The antibody Fv studied here covers a mostly helical surface of a YaaL family protein from Bacillaceae, where aromatic and aliphatic side chains lie among polar and charged ones.

Target sequence: MISFNKKRKLRKEYDGMLIDQINESKKDWAMKQKFVDHSLDPSMELINEMNIAEAKYYFLLKEAKYRNIKTILGR

Starting Fv: VH: EVQLVESGGGLVKPGGSLRLSCAASGFTLSDYFTNWVRQAPGKGLEWVGRIDPKAFGGPTDYAAPVKGRFTISRDDSKNTLYLQMNSLKSEDTAVYYCTTNLNNNYSPFTLDYWGQGTLVTVSS VL: QSVLTQPPSVSGAPGQRVTISCTGSSSNIGPSGSVYWYQQLPGTAPKLIIYGNILRASGVPDRFSASKSGPSASLAITGLQAEDEADYYCQSGDLGLDPTVVFGTGTKVTVL

A model of the two together, with the target as the first chain:
Amino acid sequence: MISFNKKRKLRKEYDGMLIDQINESKKDWAMKQKFVDHSLDPSMELINEMNIAEAKYYFLLKEAKYRNIKTILGR
Amino acid sequence: EVQLVESGGGLVKPGGSLRLSCAASGFTLSDYFTNWVRQAPGKGLEWVGRIDPKAFGGPTDYAAPVKGRFTISRDDSKNTLYLQMNSLKSEDTAVYYCTTNLNNNYSPFTLDYWGQGTLVTVSS
Amino acid sequence: QSVLTQPPSVSGAPGQRVTISCTGSSSNIGPSGSVYWYQQLPGTAPKLIIYGNILRASGVPDRFSASKSGPSASLAITGLQAEDEADYYCQSGDLGLDPTVVFGTGTKVTVL
Repeated sequence: MISFNKKRKLRKEYDGMLIDQINESKKDWAMKQKFVDHSLDPSMELINEMNIAEAKYYFLLKEAKYRNIKTILGR
Repeated sequence: EVQLVESGGGLVKPGGSLRLSCAASGFTLSDYFTNWVRQAPGKGLEWVGRIDPKAFGGPTDYAAPVKGRFTISRDDSKNTLYLQMNSLKSEDTAVYYCTTNLNNNYSPFTLDYWGQGTLVTVSS
Repeated sequence: QSVLTQPPSVSGAPGQRVTISCTGSSSNIGPSGSVYWYQQLPGTAPKLIIYGNILRASGVPDRFSASKSGPSASLAITGLQAEDEADYYCQSGDLGLDPTVVFGTGTKVTVL
């Protein structure tokens, strides 16, 4: 019983950490888009950082889908 | 030389099935996000579905109108993407394009390389 | 399922400027969504011309430019030429749990 309840609590904490990572990756991607948008001639490094940030956000959303975590959908 | 070549289109009756192929050459298809996009005659572009790179396990996503009827798969040994279409309807009549994010910008939403398309006609 | 709204057509004389609007929702064109633009010449596959909201694809002339503000995006063509007569589509992703690709309704550009 204690082991079962501890597993359930750890799963909820792990899901909360994933939601935090999703929100942080969304902010990071949005910030990098702003840097590119305000640049007259953005460097290849900056463009790559933006694309990597988008990919990270996409993959975290796919992980949430696998776990069936619906509360992270953009309201 | 980089190429995407769709094939397998044709005339099929409602309720029928058809399998489309997209043969890739000049690059390894499984390294990229690969999508099917369709265009009904005289109409706009409509996304059908996507398969993710092999490195991410190759999960698929589908547009709502085709979920449960269409299946995307990839044969890495043949460097070929497939679209299995079942329970075809007249509204599935379209040119079907295979497209990928070949320039490796990591975005599943960038469709920067396209095949020529293959026509599917669903008619009684 | 969801769709980005574009005007059905725009037209301009050679050398003029035309703009094409693209309007969506916060889930696709919002603060974190990227907007892409495609040119489709008659009888051909679409060609990517703009990615990452404002970046021109390789070989695309700088008379093509794009912008994004909130749930709206715009493509501008300056110095309009006969070869620009085509259909133009905006596109973004829908960033819900089922990440999907969303196209605009399409805009025919006519050169007068």

All structures and outcomes are computed rather than measured, with each change in binding read from how a structure prediction model scores the variant's interface. Each step mutates the best design so far, called the reference, and is compared with it. Heavy- and light-chain residues carry the prefixes H: and L:, and target residues have none. Numbering is sequential along each chain.

## Step 1: H:F33W

In CDR-H1, H:Phe33 rests against the target's aromatic pair Tyr58 and Phe59. Replacing it with tryptophan is predicted to be neutral, and the starting design remains the reference. The indole keeps the packing with Tyr58 and hydrogen-bonds to it, but loses Phe59, so the gain and loss may cancel.

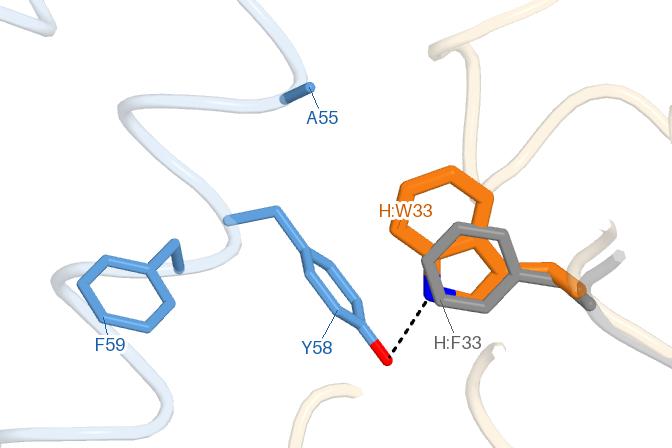
H:F33W beside target Ala55, Tyr58 and Phe59, with the old side chain gray, the new one orange and the target's residues blue. The close-ups each come from a single predicted structure, whose polar contacts are dashed; a bond that most other predictions lack is treated as absent in the text.

## Step 2: H:R50E, H:S107D, L:N53D, L:D98F

H:Arg50 hydrogen-bonds to Tyr58 and lies near the like-charged Lys62, while H:Ser107 hydrogen-bonds to Glu54. L:Asn53 grazes Gln33 and Asp37, and L:Asp98 forms a salt bridge with Lys65.

Predicted binding is reduced, and the mutations are dropped. The variant cannot be placed reliably, so its contacts are unknown. New carboxylates near Glu54 and Asp37 could be repelled, and phenylalanine cannot replace a salt bridge.

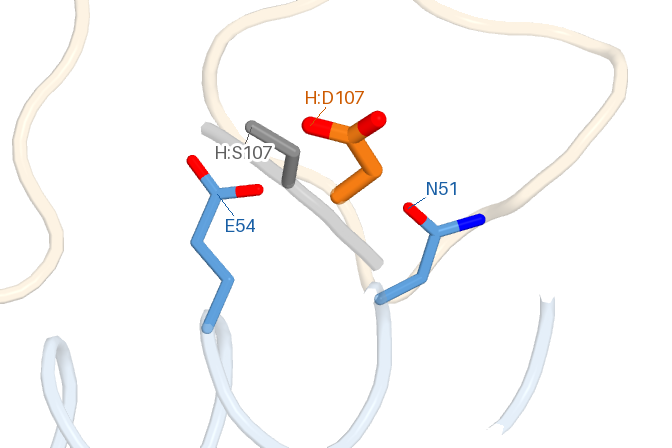
H:S107D, laid onto the reference pose, near target Asn51 and Glu54.

## Step 3: H:N105D, L:Y36M

H:Asn105 in CDR-H3 has no consistent target contact, and L:Tyr36 in CDR-L1 only brushes Glu54. The double mutant is a poorer predicted binder and is set aside. Its pose is uncertain, and the sparse original contacts do not explain the loss.

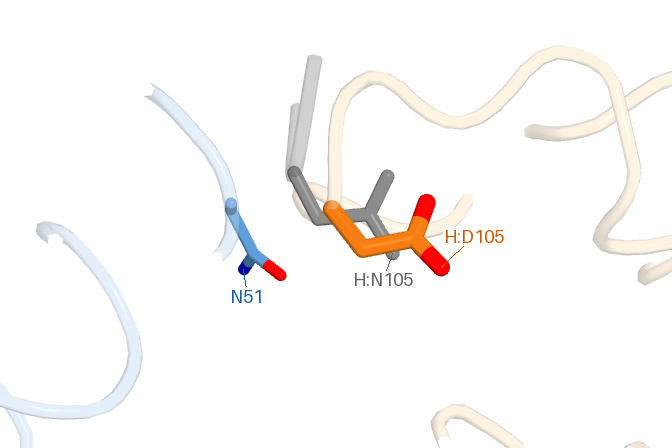
H:N105D near target Asn51.

## Step 4: L:S26Y, L:L95G

L:Ser26 in CDR-L1 has no regular partner on the target, whereas L:Leu95 in CDR-L3 lies against Trp29 and Tyr57. The pair is predicted to be deleterious, so the reference stands. No dependable pose emerges. Glycine would remove hydrophobic cover from those rings, a plausible cost, though the new tyrosine may also contribute.

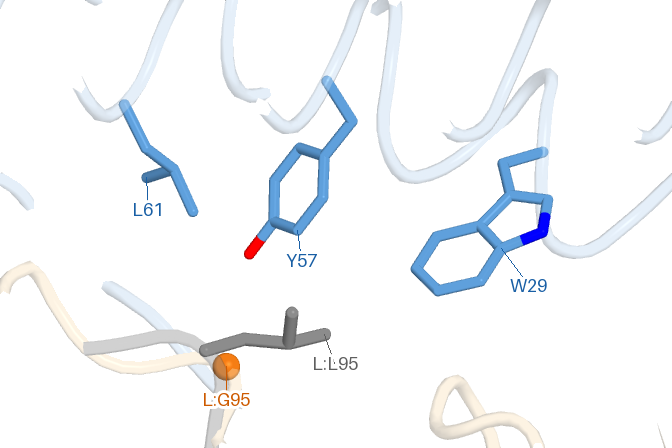
L:L95G beside target Trp29, Tyr57 and Leu61.

## Step 5: L:L55G

L:Leu55 in CDR-L2 packs against the aliphatic side chains of Val36 and Ile47. With glycine in its place, predicted binding is improved, and this variant becomes the reference.

Glycine only skims Ile47, but contacts shift elsewhere. L:Ile54 trades Asp37 for Pro42, H:Phe109 reaches Glu54, and L:Leu95 reaches Tyr58. Meanwhile H:Phe33 leaves Phe59, and L:Ser34 loses its hydrogen bond to Gln33. Removing bulk probably lets the Fv settle differently, which can outweigh a reasonable-looking hydrophobic contact.

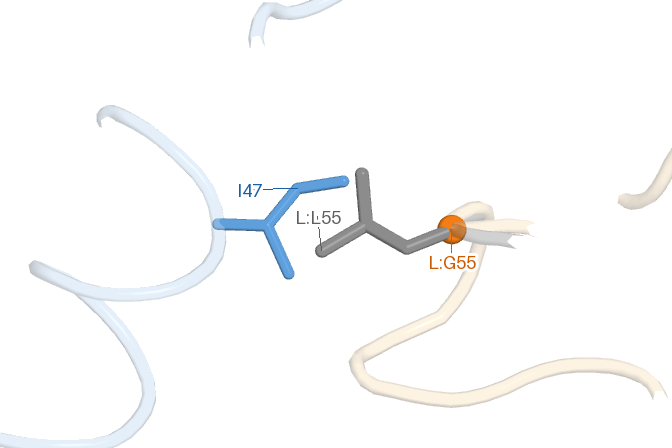
L:L55G near target Ile47, with the old binder laid onto the new pose.

## Step 6: H:Y106T, L:S34A

H:Tyr106 in CDR-H3 lies over Asn51 and Ile52, and L:Ser34 lightly contacts Trp29, Gln33, Met50 and Glu54. The variant is inferior by the score and is not kept. Its placement is unclear, but threonine lacks tyrosine's reach and alanine lacks serine's hydroxyl, and either loss could matter.

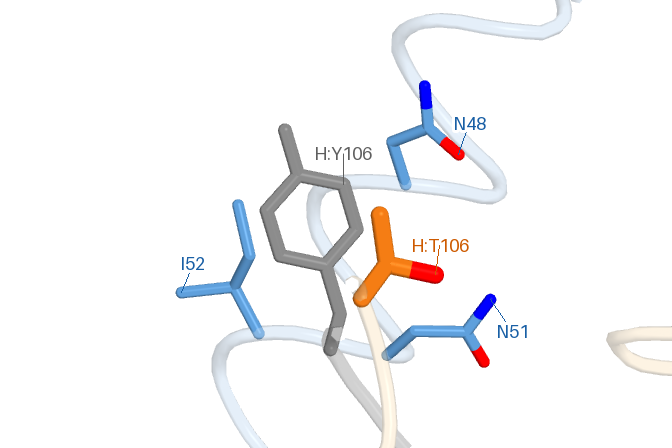
H:Y106T beside target Asn48, Asn51 and Ile52.

## Step 7: H:F33L, H:Y106R, H:F109Q, L:G33I

H:Phe33 and H:Phe109 both contact Tyr58, the latter also meeting Glu54. H:Tyr106 covers Asn51 and Ile52, and L:Gly33 grazes Trp29 and Gln33.

Together the mutations are predicted to destabilize the complex greatly, and none is retained. Without a trustworthy structure, the likely causes are lost aromatic packing and crowding where isoleucine replaces glycine, but these cannot be separated.

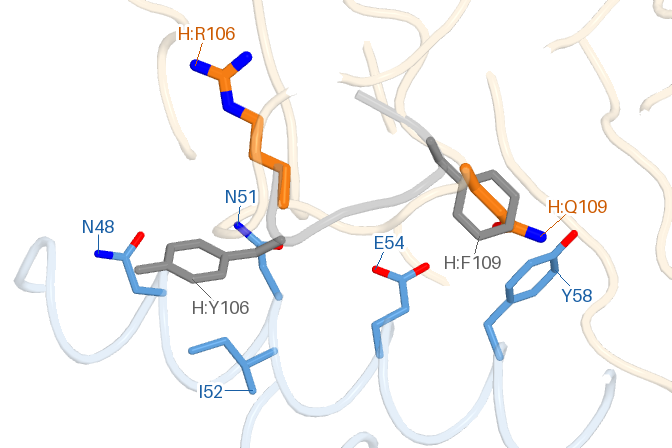
H:F109Q and H:Y106R with target Asn48, Asn51, Ile52, Glu54 and Tyr58.

## Step 8: L:N53G, L:D98E

In the current reference, L:Asn53 hydrogen-bonds to Asp37 and L:Asp98 pairs with Lys65. Predicted binding is sharply reduced, leaving the reference unchanged. The new contacts cannot be read with confidence. Glycine removes the amide and may loosen CDR-L2, while glutamate keeps the charge but may carry it too far for the salt bridge.

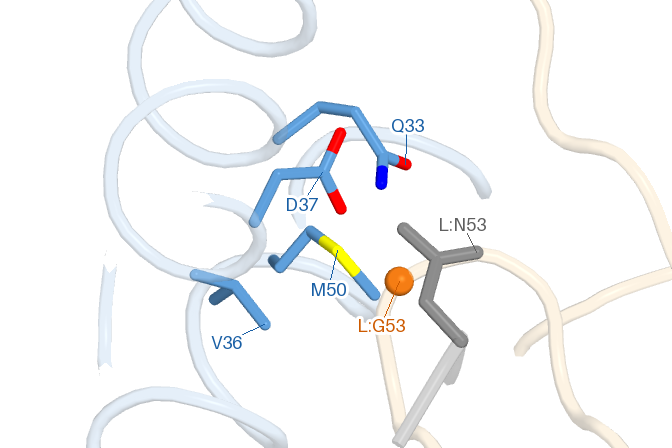
L:N53G near target Gln33, Val36, Asp37 and Met50.

## Step 9: L:P31F, L:G33A, L:L95F, L:P99I

In CDR-L1, L:Pro31 brushes Gln33, and L:Gly33 brushes Trp29 and Gln33. In CDR-L3, L:Leu95 meets Trp29, Tyr57 and Tyr58, and L:Pro99 meets Tyr58 and Lys62. The combination is predicted to be beneficial, and all four mutations enter the reference.

L:Phe31 now packs against Lys26, Trp29 and Tyr57, and L:Phe95 against Trp29, Tyr57 and Leu61. L:Ile99 adds Leu61 to proline's partners, while L:Ala33 makes only light contact. Elsewhere, H:Phe33 regains Phe59 and L:Ser32 gains a hydrogen bond to Gln33, although H:Ser107 loses its bond to Glu54. Fuller burial of the Trp29, Tyr57 and Leu61 patch is the likely reason, but the credit belongs to the set.

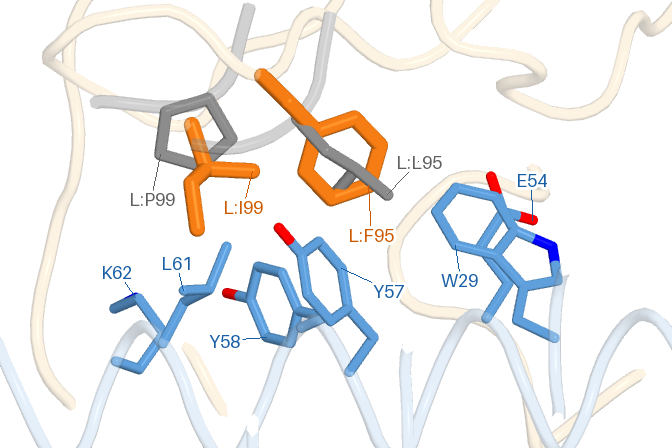
L:L95F and L:P99I with target Trp29, Tyr57, Tyr58, Leu61 and Lys62.

## Step 10: H:P108S, H:F109Y, L:S32H, L:L97F

H:Pro108 sits against Ala55 and Tyr58, and H:Phe109 against Glu54 and Tyr58. L:Ser32 hydrogen-bonds to Gln33, and L:Leu97 just reaches Lys65.

This variant is a much poorer predicted binder and is discarded. Its binding geometry is unresolved. Losing proline may relax CDR-H3 beside Tyr58, or the larger side chains may not fit.

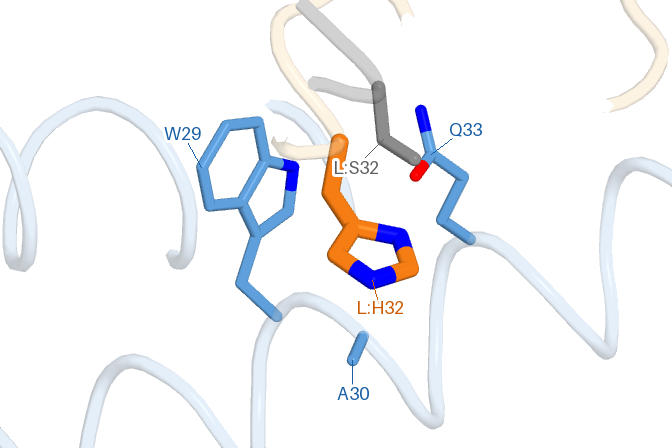
L:S32H beside target Trp29, Ala30 and Gln33.

## Step 11: L:S32G, L:I54T

L:Ser32 engages Gln33 through backbone and side-chain hydrogen bonds, while L:Ile54 contacts Val36, Pro42 and Ile47. The double mutant is superior by the score and takes over as the reference.

L:Gly32 keeps the backbone bond, and L:Thr54 only grazes isoleucine's former partners. These diminished contacts do not explain the gain by themselves. As in step 5, less bulk may ease the fit, though neither mutation is tested alone.

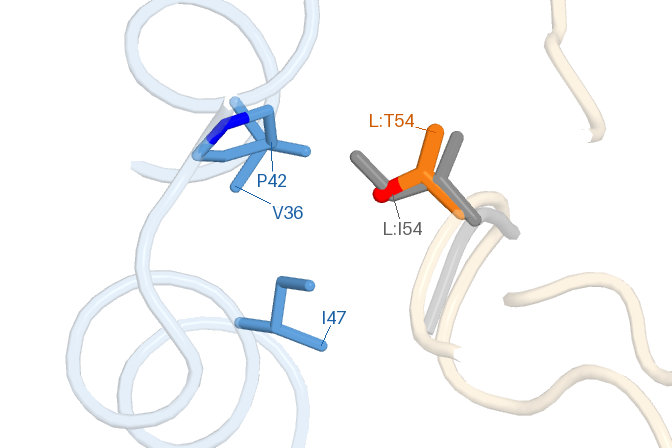
L:I54T near target Val36, Pro42 and Ile47.

## Step 12: L:A33P, L:Y36L

Both residues make only light contact, L:Ala33 with Trp29 and Glu54, and L:Tyr36 with Asn51 and Glu54. The change is predicted to be deleterious and is not carried forward. Proline packs against Trp29, while leucine has no lasting target contact. Proline may distort CDR-L1, or the tyrosine, also replaced in step 3, may help support the site.

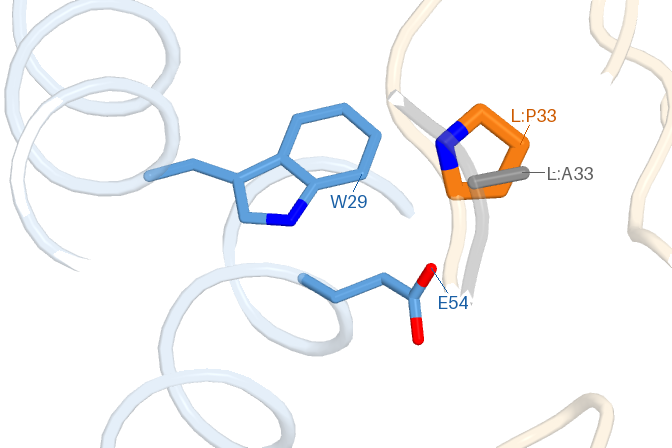
L:A33P beside target Trp29 and Glu54.

## Step 13: L:G32V

L:Gly32 contacts Gln33 through a backbone hydrogen bond. Valine here is predicted to destabilize the complex severely, so glycine stays.

Valine preserves that bond and adds packing with Trp29, Ala30 and Gln33. However, L:Ser34 loses its hydrogen bonds to Asn51 and Glu54, and H:Tyr106 no longer packs against Asn51. The branched side chain seems to act as a wedge, gaining local contact at the expense of interactions farther away.

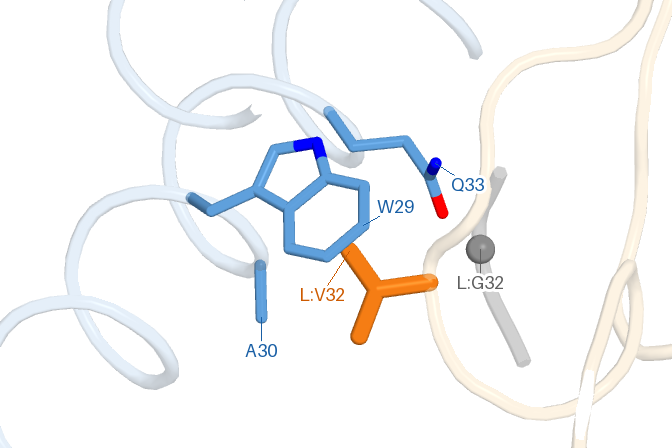
L:G32V beside target Trp29, Ala30 and Gln33.

## Step 14: H:R50Y, H:Y106A

H:Arg50, close to Lys62, packs against Tyr58 and hydrogen-bonds to it. H:Tyr106 now covers Asn48, Asn51 and Ile52, with a hydrogen bond to Asn48. Predicted binding is reduced, and the reference holds.

H:Tyr50 keeps both kinds of contact with Tyr58 and removes the like-charge pairing. H:Ala106, however, merely brushes Ala55 and Phe59, and H:Pro59 leaves Lys62. Losing the ring of H:Tyr106 probably outweighs any electrostatic relief, although the mutations are not separated.

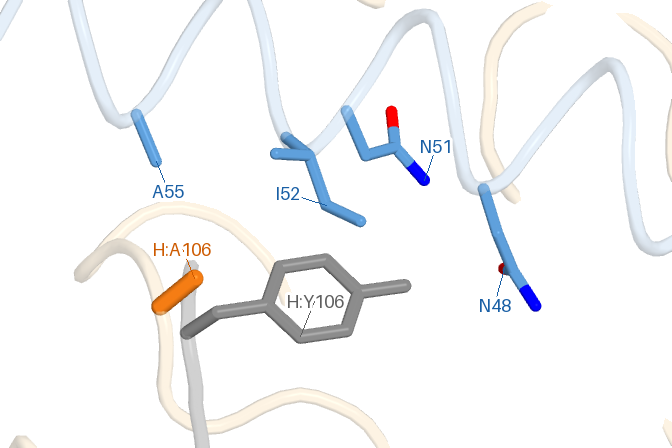
H:Y106A with target Asn48, Asn51, Ile52 and Ala55.

## Step 15: L:G52I

L:Gly52 in CDR-L2 makes glancing contact with Ile47, Met50 and Asn51. The isoleucine variant is inferior by the score, and glycine is retained. The new side chain packs against Ile47 and Asn51, and L:Tyr36 gains a hydrogen bond to Asn51. But H:Phe109 loses Tyr58, and H:Lys67 approaches the like-charged Lys65, suggesting that added bulk shifts the Fv unfavorably.

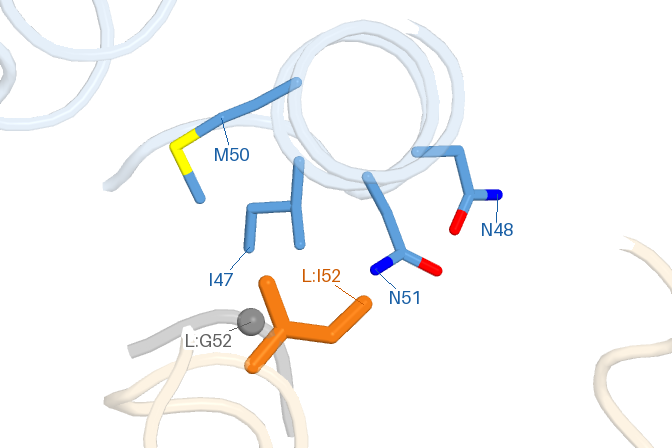
L:G52I beside target Ile47, Asn48, Met50 and Asn51.

## Step 16: L:G55L

L:Gly55 only skims Ile47, and this mutation restores the original leucine. The revertant is a poorer predicted binder and is not adopted. Leucine again meets Val36 and Ile47, and H:Ser107 regains its bond to Glu54. Yet L:Ser34 switches from Asn51 back to Gln33, L:Phe31 loses Trp29, and H:Pro108 loses Ala55. This agrees with step 5: leucine appears to hold the Fv in a less favorable position.

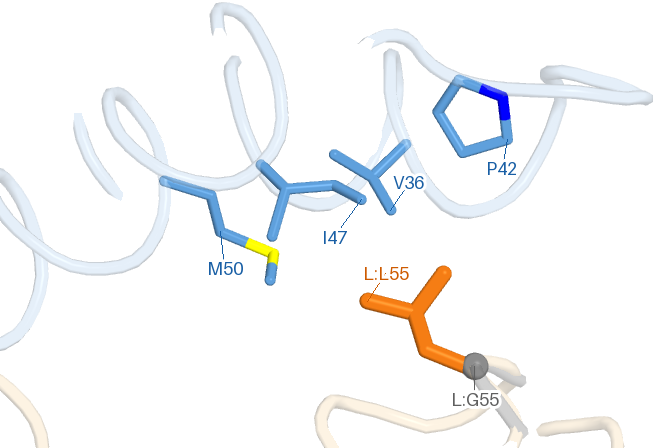
L:G55L near target Val36, Pro42, Ile47 and Met50, with the old binder laid onto the new pose.

## What the predictions favor

The best design is the reference from step 11, carrying L:P31F, L:S32G, L:G33A, L:I54T, L:L55G, L:L95F and L:P99I with an unchanged heavy chain. It is a far better predicted binder than the start, and its interface is modelled with moderate confidence.

Final Fv: VH: EVQLVESGGGLVKPGGSLRLSCAASGFTLSDYFTNWVRQAPGKGLEWVGRIDPKAFGGPTDYAAPVKGRFTISRDDSKNTLYLQMNSLKSEDTAVYYCTTNLNNNYSPFTLDYWGQGTLVTVSS VL: QSVLTQPPSVSGAPGQRVTISCTGSSSNIGFGASVYWYQQLPGTAPKLIIYGNTGRASGVPDRFSASKSGPSASLAITGLQAEDEADYYCQSGDFGLDITVVFGTGTKVTVL

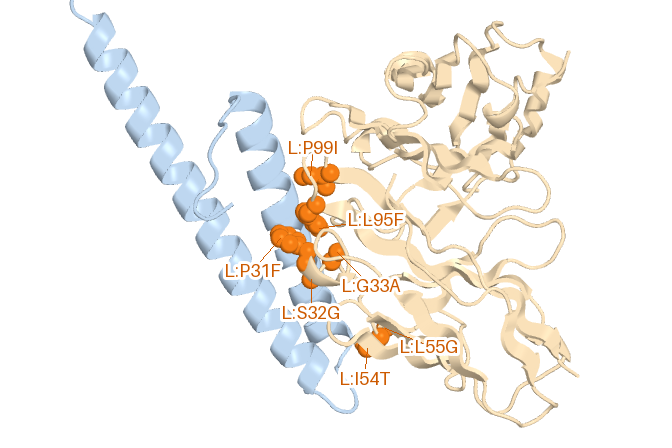
The whole final complex, with the target pale blue, the binder pale orange and the side chains that differ from the start as orange spheres.

The predictions favor large hydrophobic side chains over the target's aromatic surface. L:Phe31, L:Phe95 and L:Ile99 together cover Trp29, Tyr57 and Leu61, while H:Phe33, H:Pro108 and H:Phe109 surround Tyr58, and H:Tyr106 spans Asn48, Asn51 and Ile52. Polar partners complete the modelled interface: H:Asp52, H:Asp61 and L:Asp98 face the Lys62 and Lys65 pair, and L:Ser34 hydrogen-bonds to Asn51 and Glu54. Support for these positions comes mostly from grouped mutations or from contacts alone.

The clearest evidence, from single mutations, favors glycine at L:32, L:52 and L:55, where valine, isoleucine and leucine respectively add local packing but reduce predicted binding. The predictions therefore argue against bulk at these positions and, less directly, against stripping aromatic rings from CDR-H3 or placing acidic side chains beside Asp37 and Glu54.